The starting design is an 87-residue minibinder against a WGR domain-containing protein from unclassified Caudoviricetes.

Target sequence: MTHMREYKPRRASKRWLDGDCPAGVLAIFDNPKFGDRYTVFYAEVITYEGDRHKYIGYRGMSAAPCDPQGVGLYSEMEAHAAANYRYFNSKKACKWTDLPEAVKNLVRHDLAKDTPPMKLKETE

Starting binder: MKKNSLWKVKIIFSDGKSKSARARILELKKGRLLIAIIDENGFETYFSFRPEFIRKLEFDEDKIKVIVFDEYINKTITFEFEKEKEE

Here is the predicted structure of the unmutated complex.
Amino acid sequence: MTHMREYKPRRASKRWLDGDCPAGVLAIFDNPKFGDRYTVFYAEVITYEGDRHKYIGYRGMSAAPCDPQGVGLYSEMEAHAAANYRYFNSKKACKWTDLPEAVKNLVRHDLAKDTPPMKLKETE
Amino acid sequence: MKKNSLWKVKIIFSDGKSKSARARILELKKGRLLIAIIDENGFETYFSFRPEFIRKLEFDEDKIKVIVFDEYINKTITFEFEKEKEE
């Protein structure tokens, strides 16, 4: 008999999510060859009414994402795609304490519950 | 969903630079935009944009324009989709 399990992404270990890493961070990657070098996945699972898929929020960031030349797009990736990304980029795992301060600050801002972009309309 | 439709997309960043790619539009209703961007290696990256980020949505016969604004970093990203017409 087949049973359906709700997808729950595995949070990266404390080896990576070190120091004062916020609880809402799921995983961190560093690909120095890309302009959006730092990728931070968020732990909250996002759902939409009428859509059976689950999504994971993430941000791909340059070292100074708020600067005029910076990049820092927030997006939502379908959960299986997020798992594939983490699998194919496992060698690029990155410690929270190795992130640029501006990147950490944007992540902290995203995770503040009073901040609109990360606040979900349906919480139960 | 019209997952099989292929579009040429021009992604215009706030600094005026742009990139072109192929894309599938998976959802465009109720103000949410869900797309898959296909890179030259065939890798797909899926994006979902909530209604509150979308500032403008324009339709023409074979063109769609979406303007996304991220208030936190004060950046606009424009997606210009053009339907592929090749026979």

The binder's fourth strand pairs with a target strand, backbone to backbone, between its Ser48 and target Glu76. Binder Phe47, Phe49, Phe53 and Ile77 cover target Leu73 to Ser75, while a binder loop carrying Tyr72 and Ile73 meets a target helix. Binder Arg32, Arg50 and Asp70 form salt bridges with target Asp51, Glu76 and Arg59, respectively. All structures and outcomes here are computed predictions, plausible but untested by experiment.

## Step 1: R32N and Y72D

What R32N and Y72D do, basically, is reduce predicted binding. They remove the arginine that pairs with target Asp51 and the ring that rests against target His109 and Thr115 to Pro117. Either loss could matter, but the variant cannot be placed reliably. The starting sequence remains the working design.

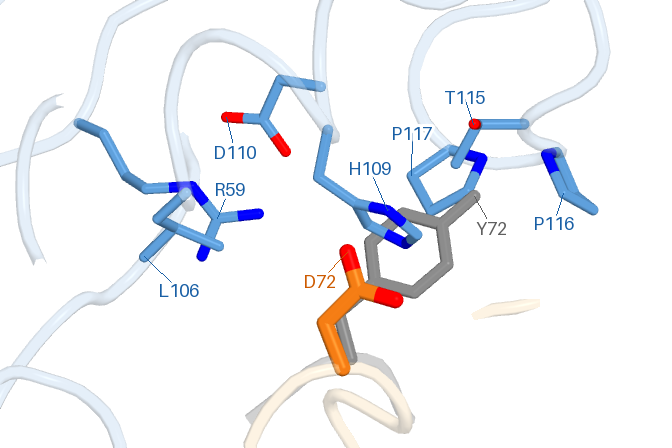
Y72D laid onto the earlier pose near target His109, Asp110 and Pro116, with the old side chain gray, the new one orange and target residues blue. The close-ups each come from a single predicted structure, whose polar contacts are dashed; a bond that most other predictions lack is treated as absent in the text.

## Step 2: F13K and Y46P

Following F13K and Y46P, predicted affinity increases over the working design. Binder Tyr46 lay against target Ala81; proline instead meets target His53 and Glu78 and makes a backbone hydrogen bond with the latter, perhaps extending the strand pairing. Binder Lys13 grazes target Asp36 and Val71, where phenylalanine had no lasting contact. Neither edit is tested alone, and both carry forward.

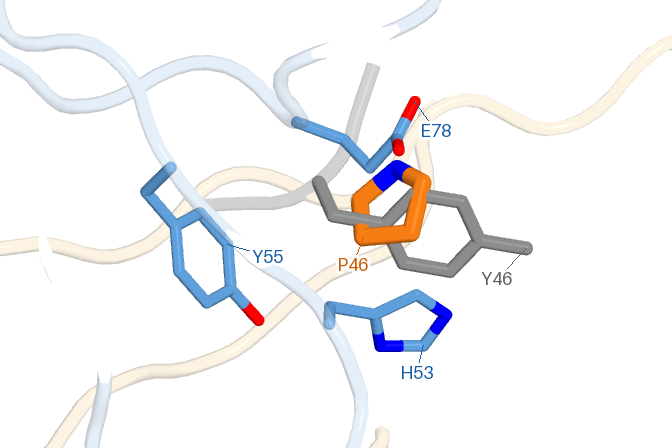
Y46P, with the old binder laid onto the new pose, beside target His53, Tyr55 and Glu78.

## Step 3: R50E and K75Y

Bearing R50E and K75Y, the binder is expected to bind much less strongly. In the working design, Arg50 lies against target Tyr74 and Pro116, and Lys75 hydrogen-bonds to the backbone of target Asp67 and Pro68. The new contacts are uncertain, but glutamate may be repelled by nearby target Glu76. Both edits are dropped.

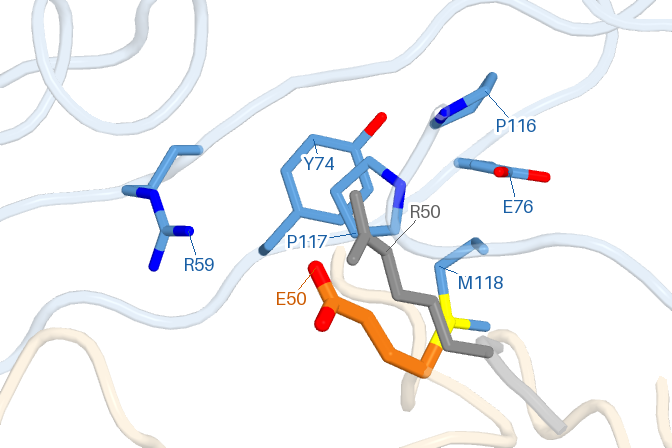
R50E with target Tyr74, Glu76 and Pro116.

## Step 4: L34F and P46I

Owing to L34F and P46I, the modelled complex weakens sharply. Binder Leu34 touches target Tyr55, and binder Pro46 sits against target His53 and Glu78. Bulkier replacements might crowd this patch, though no dependable pose emerges to confirm it. The working design stands.

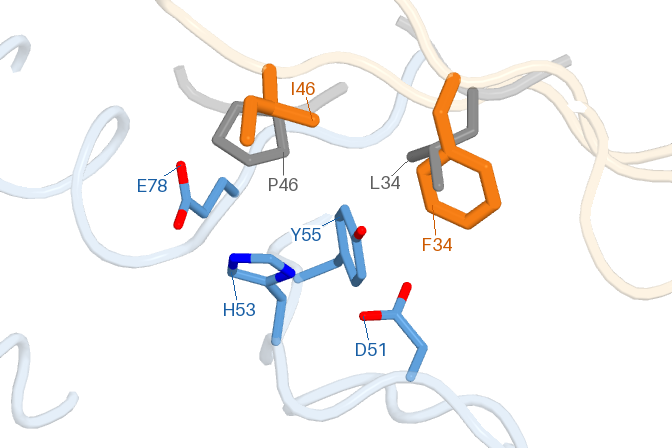
P46I and L34F with target His53, Tyr55 and Glu78.

## Step 5: L34K and S48A

The pair L34K and S48A seems to help predicted binding greatly. Binder Lys34 keeps leucine's contact with target Tyr55, adding a hydrogen bond to it and a salt bridge to target Glu78. Binder Ala48 gives up serine's contact with that tyrosine, but retains the pairing with target Glu76 and adds a backbone hydrogen bond to target Ser75. Lysine plausibly suits the acidic surroundings, while alanine may let the strands settle closely.

The pose shifts: binder Pro46 leaves target Glu78 for Tyr58 and Met77, and binder Lys13 bonds to the backbone of target Gln69. Both edits are kept, their contributions unresolved.

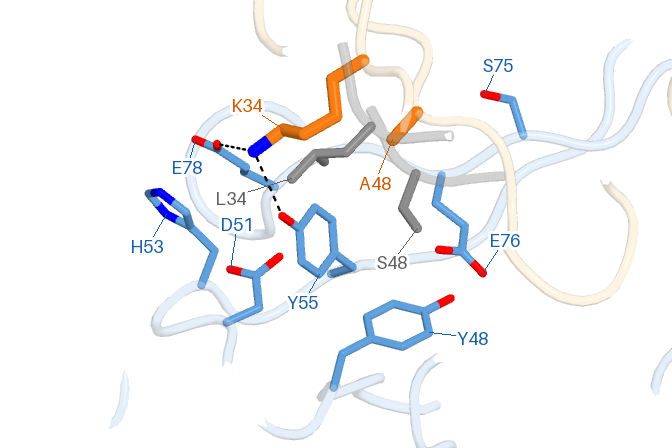
S48A and L34K with target Tyr55, Ser75, Glu76 and Glu78.

## Step 6: K30G and T45F

Introduced into the binder, K30G and T45F lower the computed affinity. Binder Phe45 trades threonine's hydrogen bond with target Asn89 for contact with target Tyr58 and Tyr85. Binder Gly30, at a previously unengaged position, gains a backbone bond to target Lys121. These gains may not repay the lost bond or glycine's flexibility in a strand. Neither edit stays.

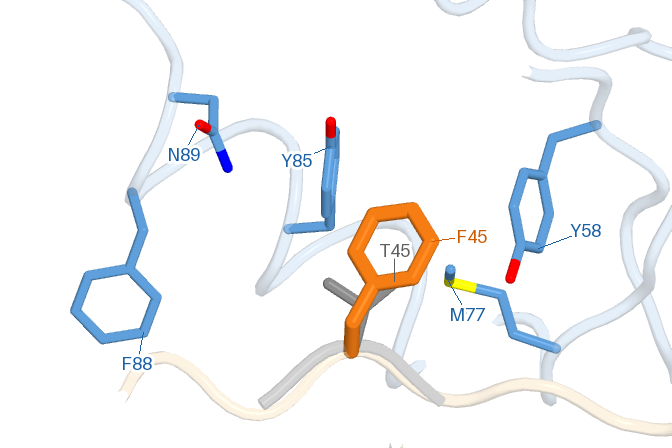
T45F with target Tyr58, Tyr85 and Asn89.

## Step 7: D39F and F47D

The net effect of D39F and F47D is to reduce modelled binding. Binder Phe47 covered target Leu73 and Ser75, whereas aspartate hydrogen-bonds to target Tyr58 in a shifted pose. Binder position 39 loses its faint touch on target Phe34. Replacing nonpolar cover with a charge is a plausible cost, and the pair is discarded.

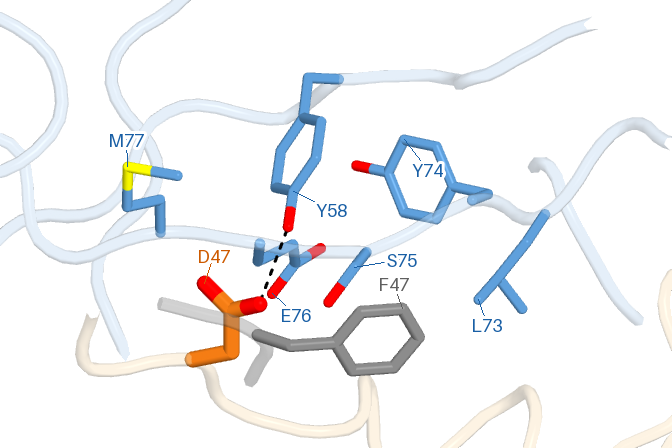
F47D with target Tyr58, Leu73 and Ser75.

## Step 8: P51F and E52G

After P51F and E52G, expected affinity falls far below that of the working design. Binder position 51 moves from target Tyr48 to Met118, which binder Glu52 used to lean on and glycine only brushes. Removing a proline and adding a glycine may also loosen this binder loop. Neither edit carries forward.

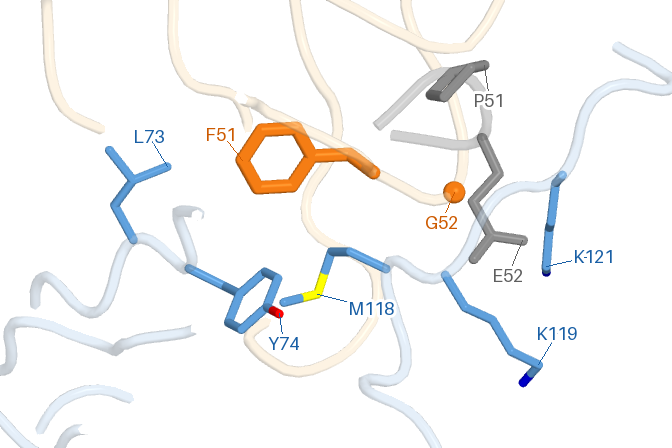
P51F and E52G, with the old binder laid onto the new pose, near target Tyr74, Met118 and Lys119.

## Step 9: P46M and A48T

With P46M and A48T, the binder is predicted to hold the target far less strongly. Binder Pro46 had rested on target Met77 and Phe88, and binder Ala48 on target Glu76. The variant has no trustworthy placement, so crowding of the paired strands by larger side chains is only an inference. The working design is unchanged.

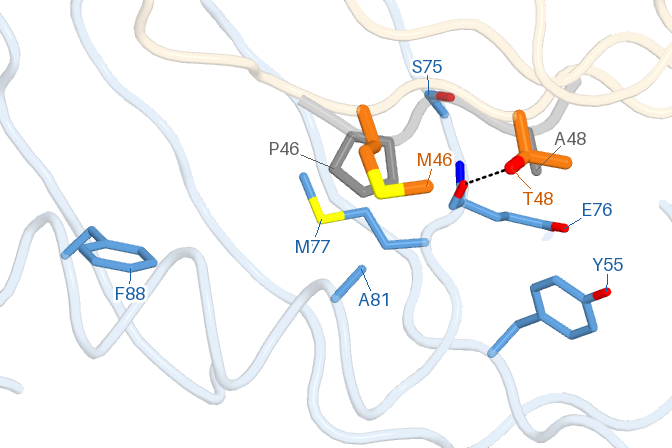
P46M and A48T with target Glu76, Met77 and Phe88.

## Step 10: E44Q and E52I

Through E44Q and E52I, the computed complex weakens. Binder position 44 loses a marginal contact with target Phe88, and binder position 52 switches from target Met118 to Pro116. The backbone bond from binder Ala48 to target Ser75 also disappears, which may contribute. Both edits are set aside.

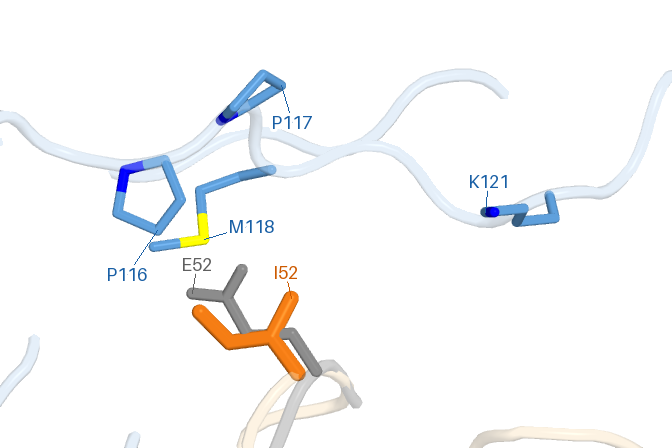
E52I with target Pro116, Pro117 and Met118.

## Step 11: A48L and R50E

Together, A48L and R50E seem to hurt predicted binding badly. Binder Ala48 and Arg50 both engage target Glu76, the arginine through a salt bridge, and Arg50 also hydrogen-bonds to target Tyr74. The variant's position is uncertain, but leucine may crowd the strand while glutamate turns attraction into repulsion. Neither is retained.

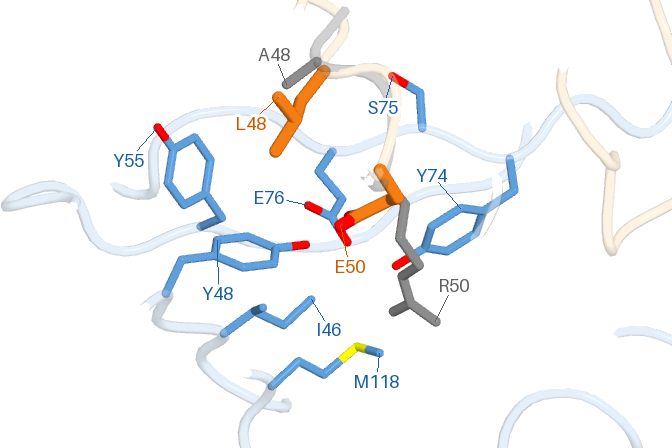
R50E and A48L laid onto the earlier pose near target Tyr74, Ser75 and Glu76.

## Step 12: T45Y and P51Y

Placed in the binder, T45Y and P51Y give a severely compromised modelled affinity. Binder Thr45 had bonded to target Asn89, and binder Pro51 had touched target Tyr48. New contacts cannot be assigned. Aromatic rings again fare poorly at these positions, though always alongside another edit. The pair is dropped.

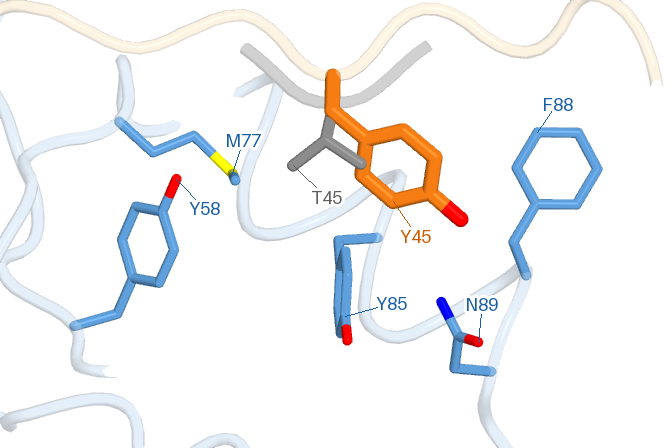
T45Y with target Tyr85, Phe88 and Asn89.

## Step 13: R50Y and E71Q

What R50Y and E71Q do is cut expected binding steeply. Binder Glu71 only skims target Lys113, so the likelier cause is losing binder Arg50, whose salt bridge to target Glu76 tyrosine cannot replace. Without a reliable pose, that remains tentative. The working design stays as it is.

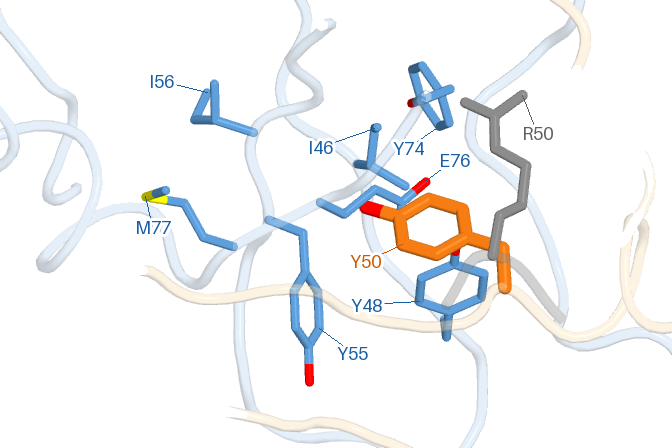
R50Y laid onto the earlier pose near target Tyr55, Tyr74 and Glu76.

## Step 14: E71D and F79I

Following E71D and F79I, computed affinity drops far below the working design's. Binder Glu71 had little contact with target Lys113, and binder Phe79 lay against target Leu73. The variant finds no convincing placement, and these modest contacts do not explain so large a loss. Both edits are left behind.

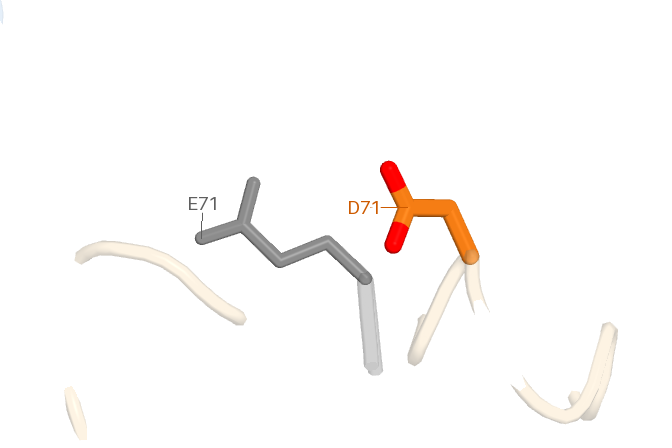
E71D, with no target residue close enough to be drawn.

## Step 15: K30P and T78I

Carrying K30P and T78I, the binder is predicted to bind more strongly. Neither position touches the target consistently, before or after, and binder Phe79 even loses its contact with target Leu73. The contacts do not account for the gain, which might arise within the binder's fold. Both edits join the working design.

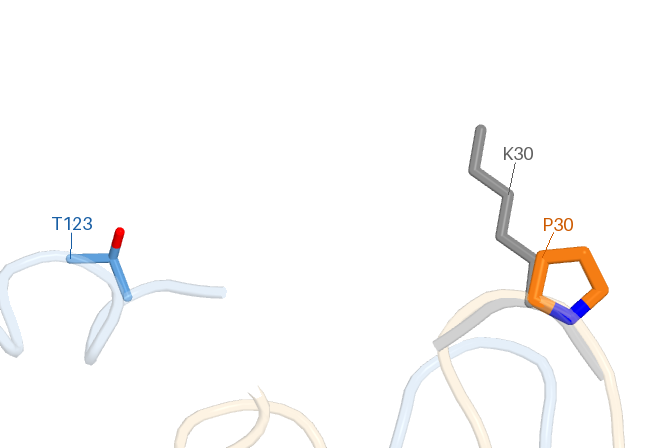
K30P with target Thr123.

## Step 16: S14P and F47M

With S14P and F47M, the modelled complex stays about as strong as before. Binder Met47 rests on target Ser75 as phenylalanine did, suggesting that a ring is not essential there, and binder position 14 remains unengaged. The edits are not adopted.

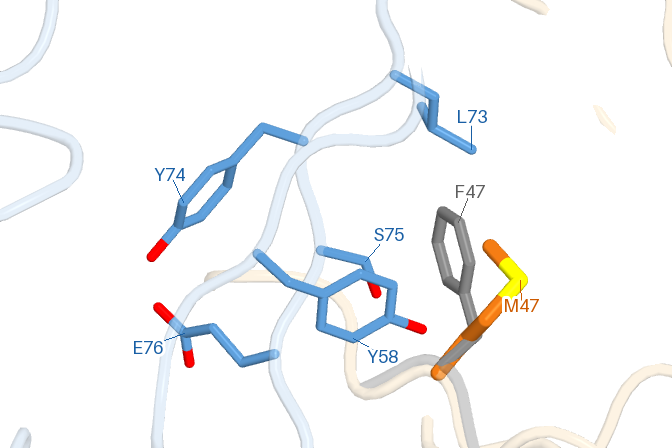
F47M with target Tyr58, Leu73 and Ser75.

## The resulting design

The best design comes from step 15. It carries F13K, K30P, L34K, Y46P, S48A and T78I, and is predicted to bind far better than the start, with a confidently modelled interface.

Final binder: MKKNSLWKVKIIKSDGKSKSARARILELKPGRLKIAIIDENGFETPFAFRPEFIRKLEFDEDKIKVIVFDEYINKTIIFEFEKEKEE

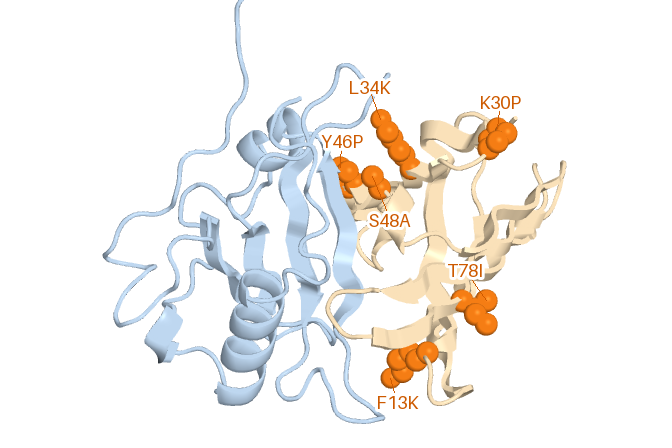
The whole final complex, with the target pale blue, the binder pale orange and side chains that differ from the start as orange spheres.

## What the target wants

Because edits came in pairs, preferences at single positions are inferred. The predictions favor a binder strand paired with the target at Glu76, with proline at binder position 46, a nonpolar phenylalanine or methionine at 47 and a small alanine at 48. Around it they favor positive charges: binder Arg32, Lys34 and Arg50 facing target Asp51, Glu78 and Glu76.

Nonpolar and aromatic contacts extend the interface, with binder Pro51, Phe53, Ile73 and Ile77 on target Tyr48, Tyr74, Leu106 and Leu73, respectively, and binder Tyr72 against target Asp110 and Lys113. Binder Asp70 pairs with target Arg59, and binder Lys13 reaches the backbone of target Gln69.

On the binder, the predictions argue against replacing Arg50 or Pro46, enlarging Ala48, putting aspartate at 47 or 72, and adding aromatic bulk at 34, 45 or 51.